Nanobody variants against a YokE-like PH domain

The target is a YokE-like PH domain-containing protein from Bacillaceae.

Target sequence: MLYRHSYYCVTRSIHNGQQLYQEEECYLILSEDKITTDRNVFDLKHVFDMSYKDTVGLYGFLYLHTNKGVFSYNVKHAPDELIQIFHSLK

Starting nanobody, numbered sequentially rather than by an antibody scheme: QVQLVESGGGLVQAGGSLRLSCAASGSTSGIHWMGWYRQAPGKQRELVAAITNSGDLAYGDFVKGRFTISRGNAKNTVYLQMNSLSVEDTAVYYCAAFQLALGPEEAQYWGQGTQVTVSS

Folding the sequences together gives this model.
């Protein structure tokens, strides 16, 4: 099954002595054998868990727990269906 | 803050066994999983084993049934039983914990690492 969830890359830069915050919409794509992001491709068998931390701020945090460490993603919407589908594939 | 203290590393002959221990202390509520990663010189860090607070287990592909992770009675201690060791298992083994209650930069903790050396 293919599922897609939006996450946001937020960068802070200094331009002409001023701080600039930029937000870019990116996608985490779940397929039957992998998870694809703008930065990484994970073999699904190497992702042993997926979890979510809700916050009071603009973003919650989606975590991929992998053989190479934990990767975090800023999300605006709780990724409940993504996590359900992920666990159905395990 | 969570502090992780490993023990049990050392020198062992190929085919031998070691048991690693890791104790967590400090603000340990909210720990989602504890486990072990390893890193050999010039190689990327890789998962050895993890155990979640619900008891679910994960192992690296290279383990192939040779290692077993378990949790102590107090649940703040994890053990790694390592059997049938080979020279490819030589690495620094790091205890790790993930605490879901924290933000992403401070959610994962690492021990100082313990050296495991397997001689032929």
């Amino acid at each position: 099954m293919l599922y897609r969830h939006s996450y946001y890359c937020v960068t802070r830069s200094i331009h002409n002595g001023q701080q600039l915050y930029q937000e870019e919409e990116c996608y985490l794509i779940l397929s039957e054998d992998k998870i694809t992001t703008d930065r990484n491709v994970f073999d699904l068998k190497h992702v042993f868990d997926m979890s979510y931390k809700d916050t009071v701020g603009l973003y919650g945090f989606l975590y991929l727990h992998t053989n190479k460490g934990v990767f975090s993603y800023n999300v605006k919407h709780a990724p409940d269906e993504l996590i359900q589908i992920f666990h159905s594939l395990k | 803050q969570v502090q992780l203290v490993e023990s049990g590393g050392g020198l062992v002959q190929a085919g031998g066994s070691l048991r690693l221990s890791c104790a967590a202390s400090g603000s340990t509520s909210g720990i989602h999983w504890m486990g072990w990663y390893r890193q050999a010189p010039g190689k990327q860090r890789e998962l050895v084993a993890a155990i979640t607070n619900s008891g679910d287990l994960a192992y690296g592909d290279f383990v192939k049934g040779r290692f077993t992770i378990s949790r102590g009675n107090a649940k703040n201690t994890v053990y790694l039983q390592m059997n049938s060791l080979s020279v490819e298992d030589t690495a620094v083994y790091y205890c790790a914990a993930f605490q879901l209650a924290l933000g992403p930069e401070e959610a994962q903790y690492w021990g100082q690492g313990t050296q495991v050396t397997v001689s032929s």

All structures and binding outcomes here are computed predictions, not laboratory measurements.

How is binding expected to change when the nanobody takes His32 to Ile and Gly103 to Ser?

Result: It likely improves, making this variant the current lead. In CDR1, Ile32 trades a hydrogen bond to target Asp49 for light contact with target Ser51 and His65. In CDR3, Ser103 now brushes target Phe61 and Tyr63, while nanobody Pro104 settles against target Tyr63 and Ser72. Either substitution could be responsible.

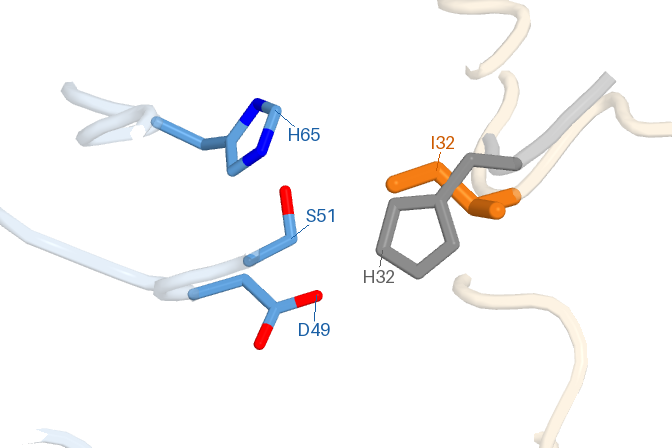
His32 to Ile, with the old side chain gray, the new one orange, and target Asp49, Ser51 and His65 blue. Only one of the repeated predictions is pictured each time, with dashes for its possible hydrogen bonds; only those that persist from model to model count as bonds in the text.

What do Ile32 to Leu, Trp33 to Arg and Thr52 to Arg mean for binding?

Result: Predicted binding is greatly reduced, with no reliable bound arrangement. In the current lead, Trp33 of CDR1 rests against target Phe48 and His65 and hydrogen-bonds to the latter. Arginine may suit this aromatic patch poorly, though the other substitutions could contribute.

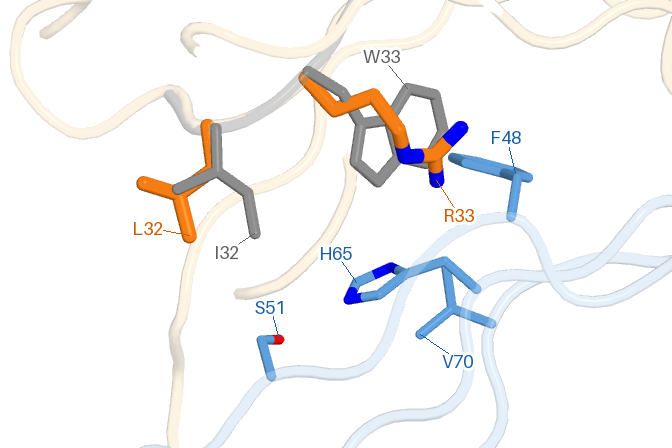
Trp33 to Arg and Ile32 to Leu, overlaid on the earlier pose near target Phe48, His65 and Val70.

Is a variant with Trp33 to Ile and Phe98 to Tyr going to bind worse?

Result: Yes, it is predicted to be far worse and cannot be placed with confidence. Phe98 of CDR3 normally lies against target Tyr63, His65 and Val70. An added hydroxyl may fit badly there, while Ile33 lacks tryptophan's broad ring and hydrogen-bond donor.

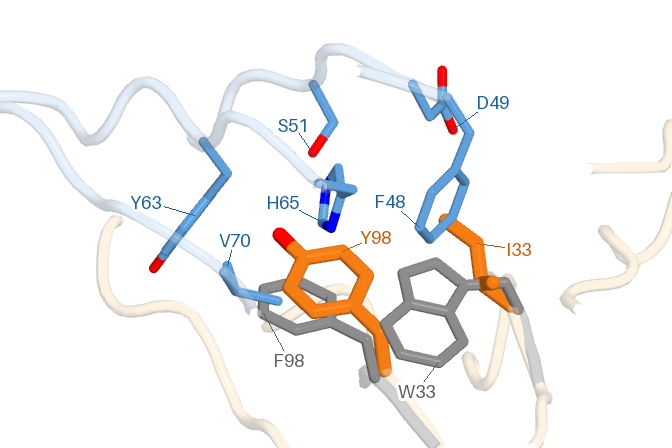
Phe98 to Tyr and Trp33 to Ile, overlaid on the earlier pose near target Phe48, Tyr63, His65 and Val70.

How would Asp56 to Arg and Gln99 to Asp affect target engagement?

Result: Predicted engagement is stronger, and both substitutions carry forward. Arg56 in CDR2 lies against target Lys90, where aspartate made no lasting contact; as both are positive, this is no salt bridge. Position 99 stays off the target, but neighboring Leu100 gains contact with target Ser51 and Tyr52 and a backbone hydrogen bond to target Lys53, suggesting a shift in CDR3.

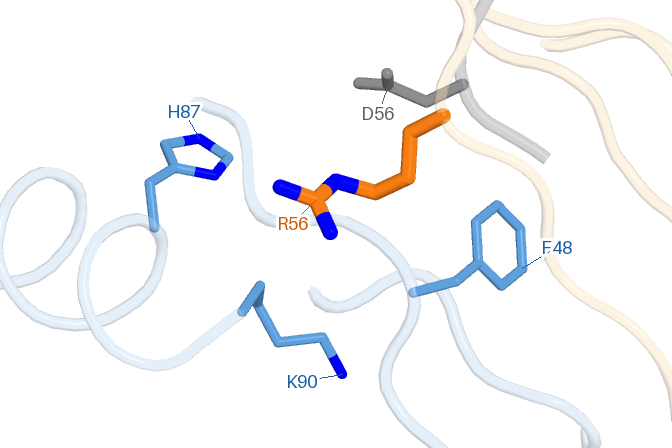
Asp56 to Arg with target Phe48, His87 and Lys90.

Which way does binding move with Ala50 to Lys and Ala58 to Asp?

Result: Sharply downward in the prediction, which finds no dependable complex. Both CDR2 alanines sit against target Phe48 in the current lead. Larger, charged side chains probably crowd that ring and are costly to bury.

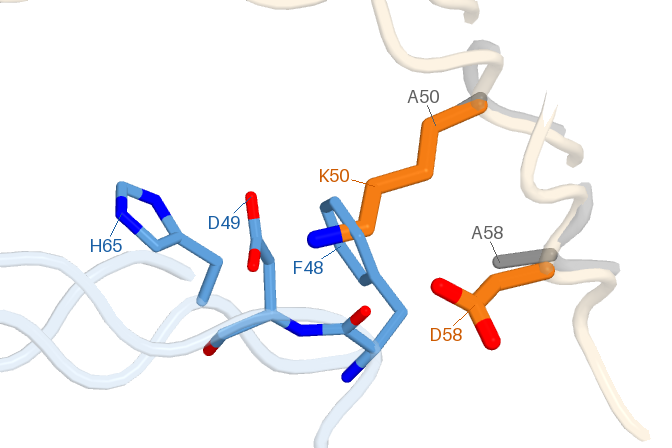
Ala50 to Lys and Ala58 to Asp, overlaid on the earlier pose near target Phe48, Asp49 and His65.

What is the expected outcome of Ala101 to Asp, Ser103 to Pro and Gln108 to Thr?

Result: Binding likely improves, and this variant becomes the current lead. Position 101 exchanges a backbone hydrogen bond to target Lys53 for a salt bridge. Pro103 grazes target Tyr63, Thr108 loosens contact with target Val70, and nanobody Leu100 loses its hydrogen bond and its contact with target Tyr52. Charge pairing and a stiffer CDR3 may outweigh those losses.

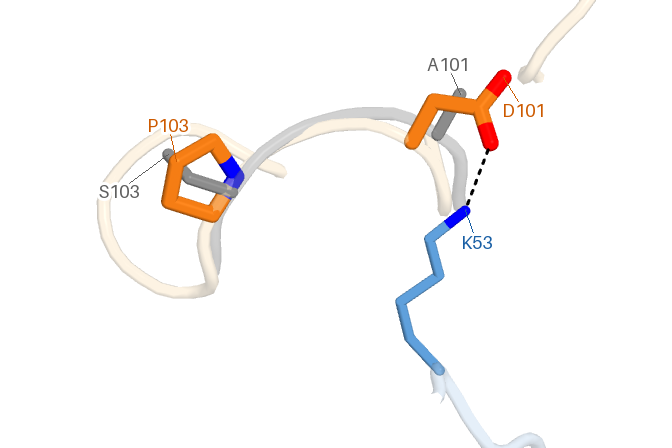
Ala101 to Asp and Ser103 to Pro with target Lys53.

What is the binding consequence of Ala50 to Ser, Leu100 to Phe and Leu102 to Thr?

Result: Computed binding is much reduced, and the pose is uncertain. In the current lead, Leu100 fits against target Lys53 and Tyr63, and Leu102 skims that tyrosine. Reshaping these contacts may hurt, as may a hydroxyl beside target Phe48.

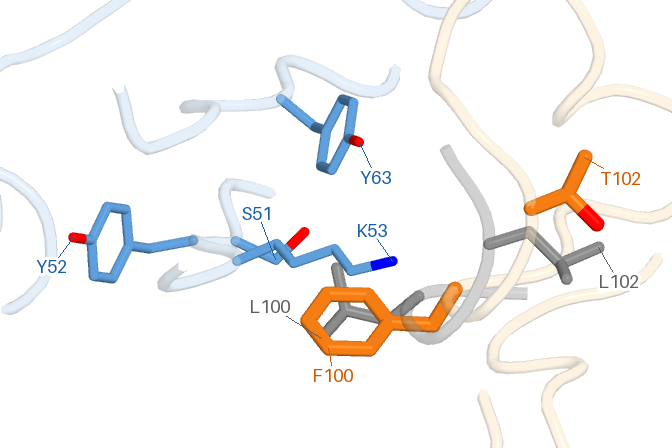
Leu100 to Phe and Leu102 to Thr with target Ser51, Tyr52, Lys53 and Tyr63.

Will Ala58 to Leu and Phe98 to Ile make binding worse?

Result: Yes, far worse by prediction, with no trustworthy placement. Isoleucine is hydrophobic but lacks the flat ring that meets target Tyr63, His65 and Val70, while leucine may be too bulky beside target Phe48.

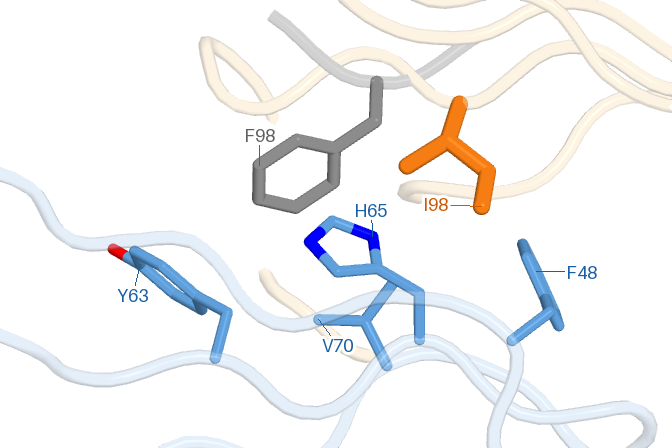
Phe98 to Ile with target Phe48, Tyr63, His65 and Val70.

What happens to engagement with Ala58 to Leu and Asp101 to Trp?

Result: It is predicted to be much weaker. Leu58 keeps contact with target Phe48 and adds target His46, but Trp101 only grazes target Lys53. The lost salt bridge is a plausible cause, although both variants carrying Leu58 fare badly.

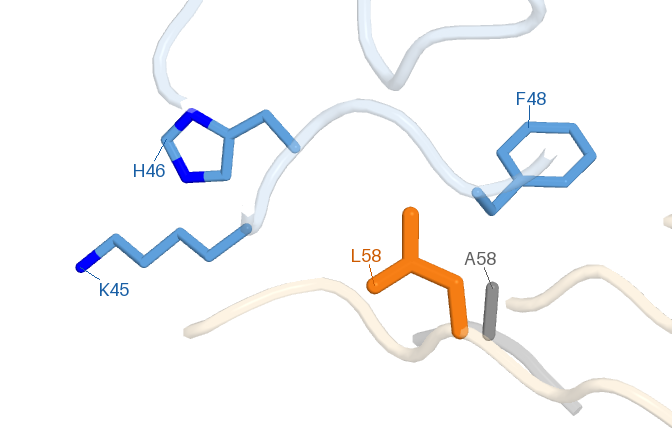
Ala58 to Leu with target Lys45, His46 and Phe48.

In which direction do Trp33 to Glu and Ala50 to Asp shift binding?

Result: Steeply downward, as modelled, leaving no convincing pose. Both original residues help cover target Phe48, and carboxylates, which prefer water, are probably poor partners for its nonpolar ring.

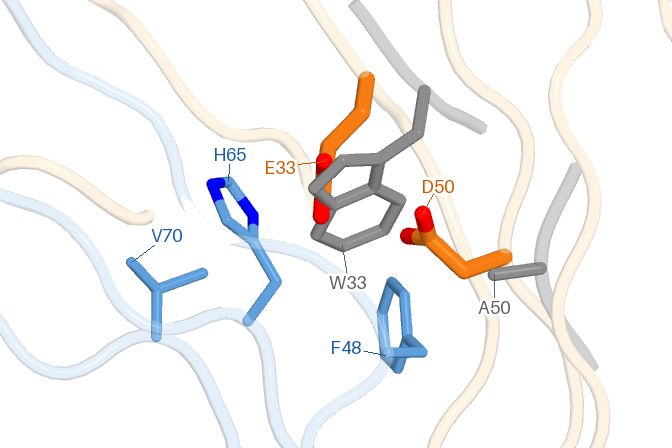
Trp33 to Glu and Ala50 to Asp with target Phe48, His65 and Val70.

How should a variant with Ile32 to Phe and Asp101 to Asn compare with the current lead?

Result: Its expected binding is severely impaired. Phe32 presses more closely on target Asp49, Ser51 and His65, and contacts appear elsewhere with target Val70, Ser72 and His87. Neutral Asn101, however, offers target Lys53 a hydrogen bond in place of the salt bridge. The charge may matter more than the added contacts, or the ring at 32 may be unfavorable.

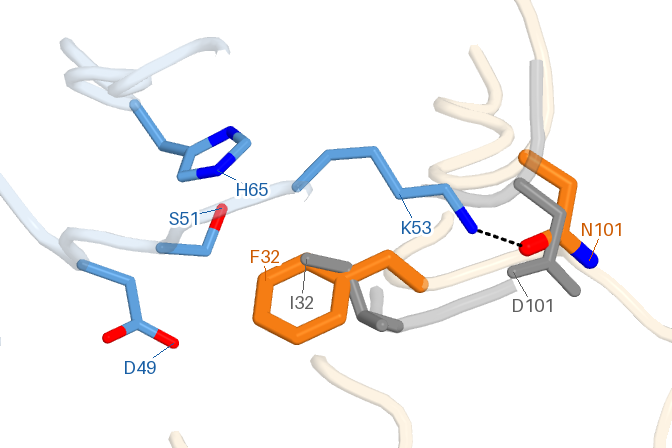
Ile32 to Phe and Asp101 to Asn with target Asp49, Ser51, Lys53 and His65.

What do Trp33 to Tyr and Phe98 to Met do to binding?

Result: Predicted binding falls greatly, and no reliable complex emerges. Both substitutions are fairly conservative, which suggests that the surface around target Phe48, Tyr63 and His65 needs the particular shape of at least one original ring.

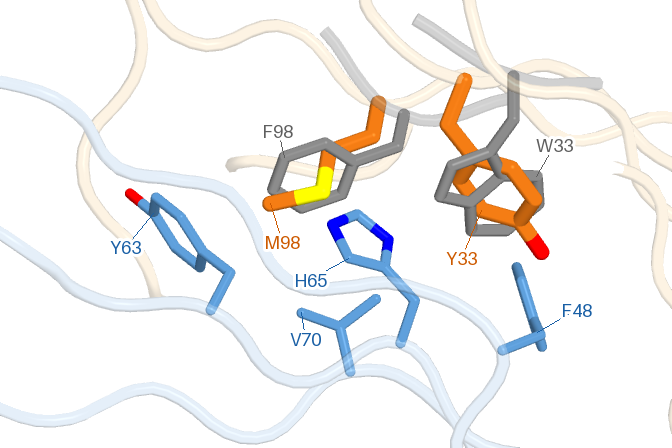
Phe98 to Met and Trp33 to Tyr with target Phe48, Tyr63, His65 and Val70.

Does a variant with Trp33 to Thr and Pro104 to Trp bind worse?

Result: Yes, it is computed to be far worse, with its placement unresolved. Threonine is probably too short to span target Phe48 and His65. Tryptophan at 104 may also disturb the fit of the compact proline against target Phe61 and Tyr63.

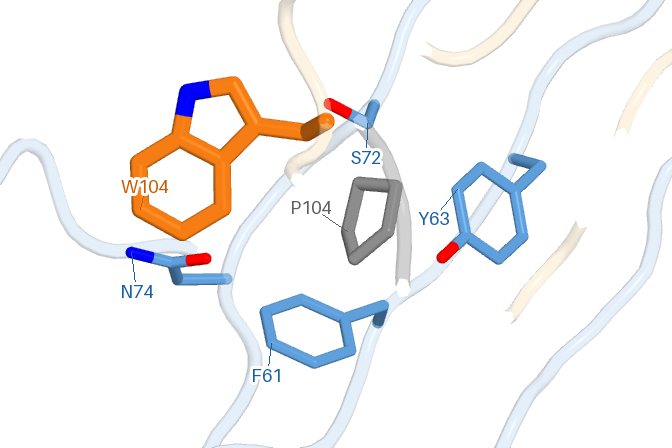
Pro104 to Trp with target Phe61, Tyr63, Ser72 and Asn74.

How does engagement respond to Ile32 to Lys, Leu100 to Trp and Pro103 to Tyr?

Result: It is expected to weaken. Positions 32 and 103 lose their light contacts, and Trp100 keeps target Lys53 but not Tyr63. Nanobody Trp33 also stops resting against target His65. New contacts with target Asn67, Lys68 and Ser72 apparently do not compensate.

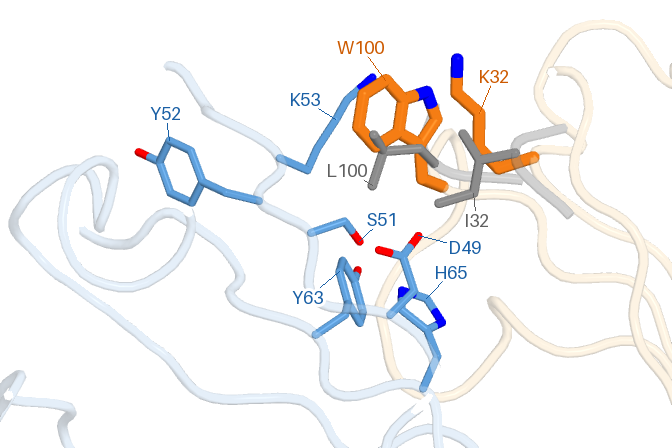
Leu100 to Trp and Ile32 to Lys with target Asp49, Lys53, Tyr63 and His65.

Which way does binding go with Ile32 to His, Ala58 to Gly and Pro103 to Glu?

Result: Downward, in the prediction. His32 regains its hydrogen bond to target Asp49 and other contacts form, but Gly58 scarcely reaches target Phe48, and Glu103 brushes target Phe61 instead of Tyr63. Losing alanine's methyl group or proline's rigidity may offset the gains.

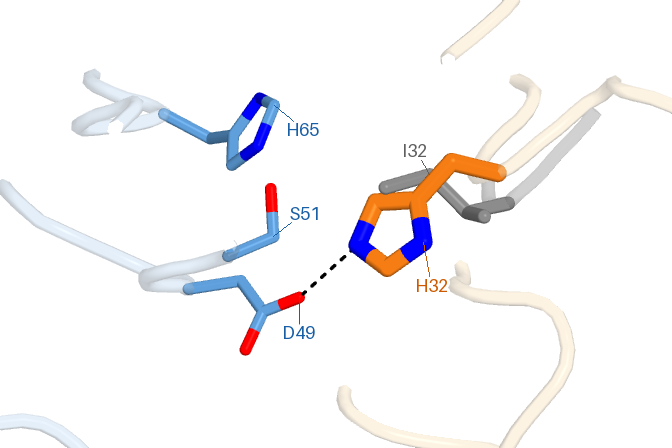
Ile32 to His with target Asp49, Ser51 and His65.

What outcome is expected from Leu100 to Asp and Thr108 to Ser?

Result: Binding is likely impaired. Asp100 forms a salt bridge with target Lys53 but gives up target Tyr63, while position 108 still skims target Val70. With nanobody Asp101 already paired to that lysine, another acid may be worth less than leucine's hydrophobic contact.

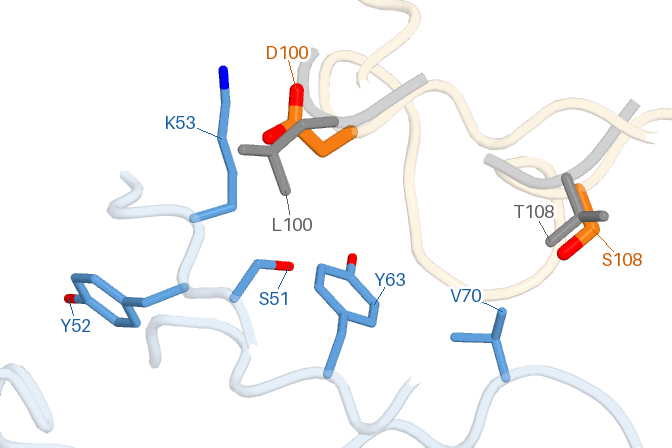
Leu100 to Asp and Thr108 to Ser with target Lys53, Tyr63 and Val70.

The best design overall carries His32 to Ile, Asp56 to Arg, Gln99 to Asp, Ala101 to Asp, Gly103 to Pro and Gln108 to Thr. It is predicted to bind far better than the start, with a confidently modelled interface.

Final sequence: QVQLVESGGGLVQAGGSLRLSCAASGSTSGIIWMGWYRQAPGKQRELVAAITNSGRLAYGDFVKGRFTISRGNAKNTVYLQMNSLSVEDTAVYYCAAFDLDLPPEEATYWGQGTQVTVSS

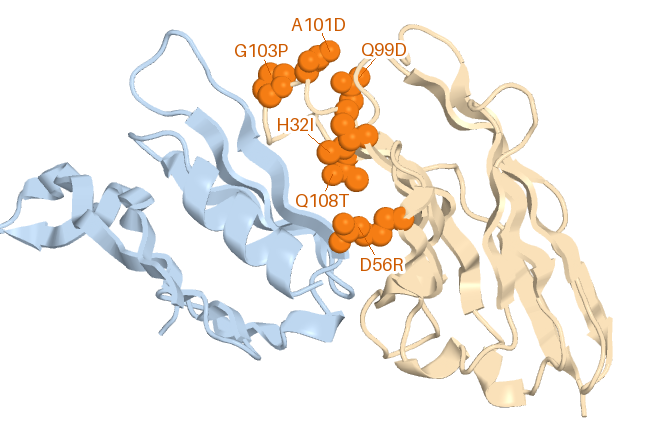
The final complex, with the target pale blue, the nanobody pale orange and side chains that differ from the start as orange spheres.

The predictions favor an aromatic core on the nanobody: Trp33 against target Phe48 and His65, and Phe98 against target Tyr63, His65 and Val70. Small, nonpolar Ala50 and Ala58 join framework Leu47 around target Phe48. The framework also supplies hydrogen bonds, from residues never varied: Tyr37 and Leu47 to the backbone of target Thr66 and Asn67, and Asp61 to target His46.

In CDR3, they favor leucine at 100 against target Lys53 and Tyr63, a negative charge at 101 to pair with that lysine, and proline at 104 against target Phe61 and Tyr63. Because substitutions come in groups, these individual preferences are inferences. The predictions argue against replacing either core ring, putting charge or bulk beside target Phe48, or giving up the salt bridge at 101, even when contacts increase elsewhere.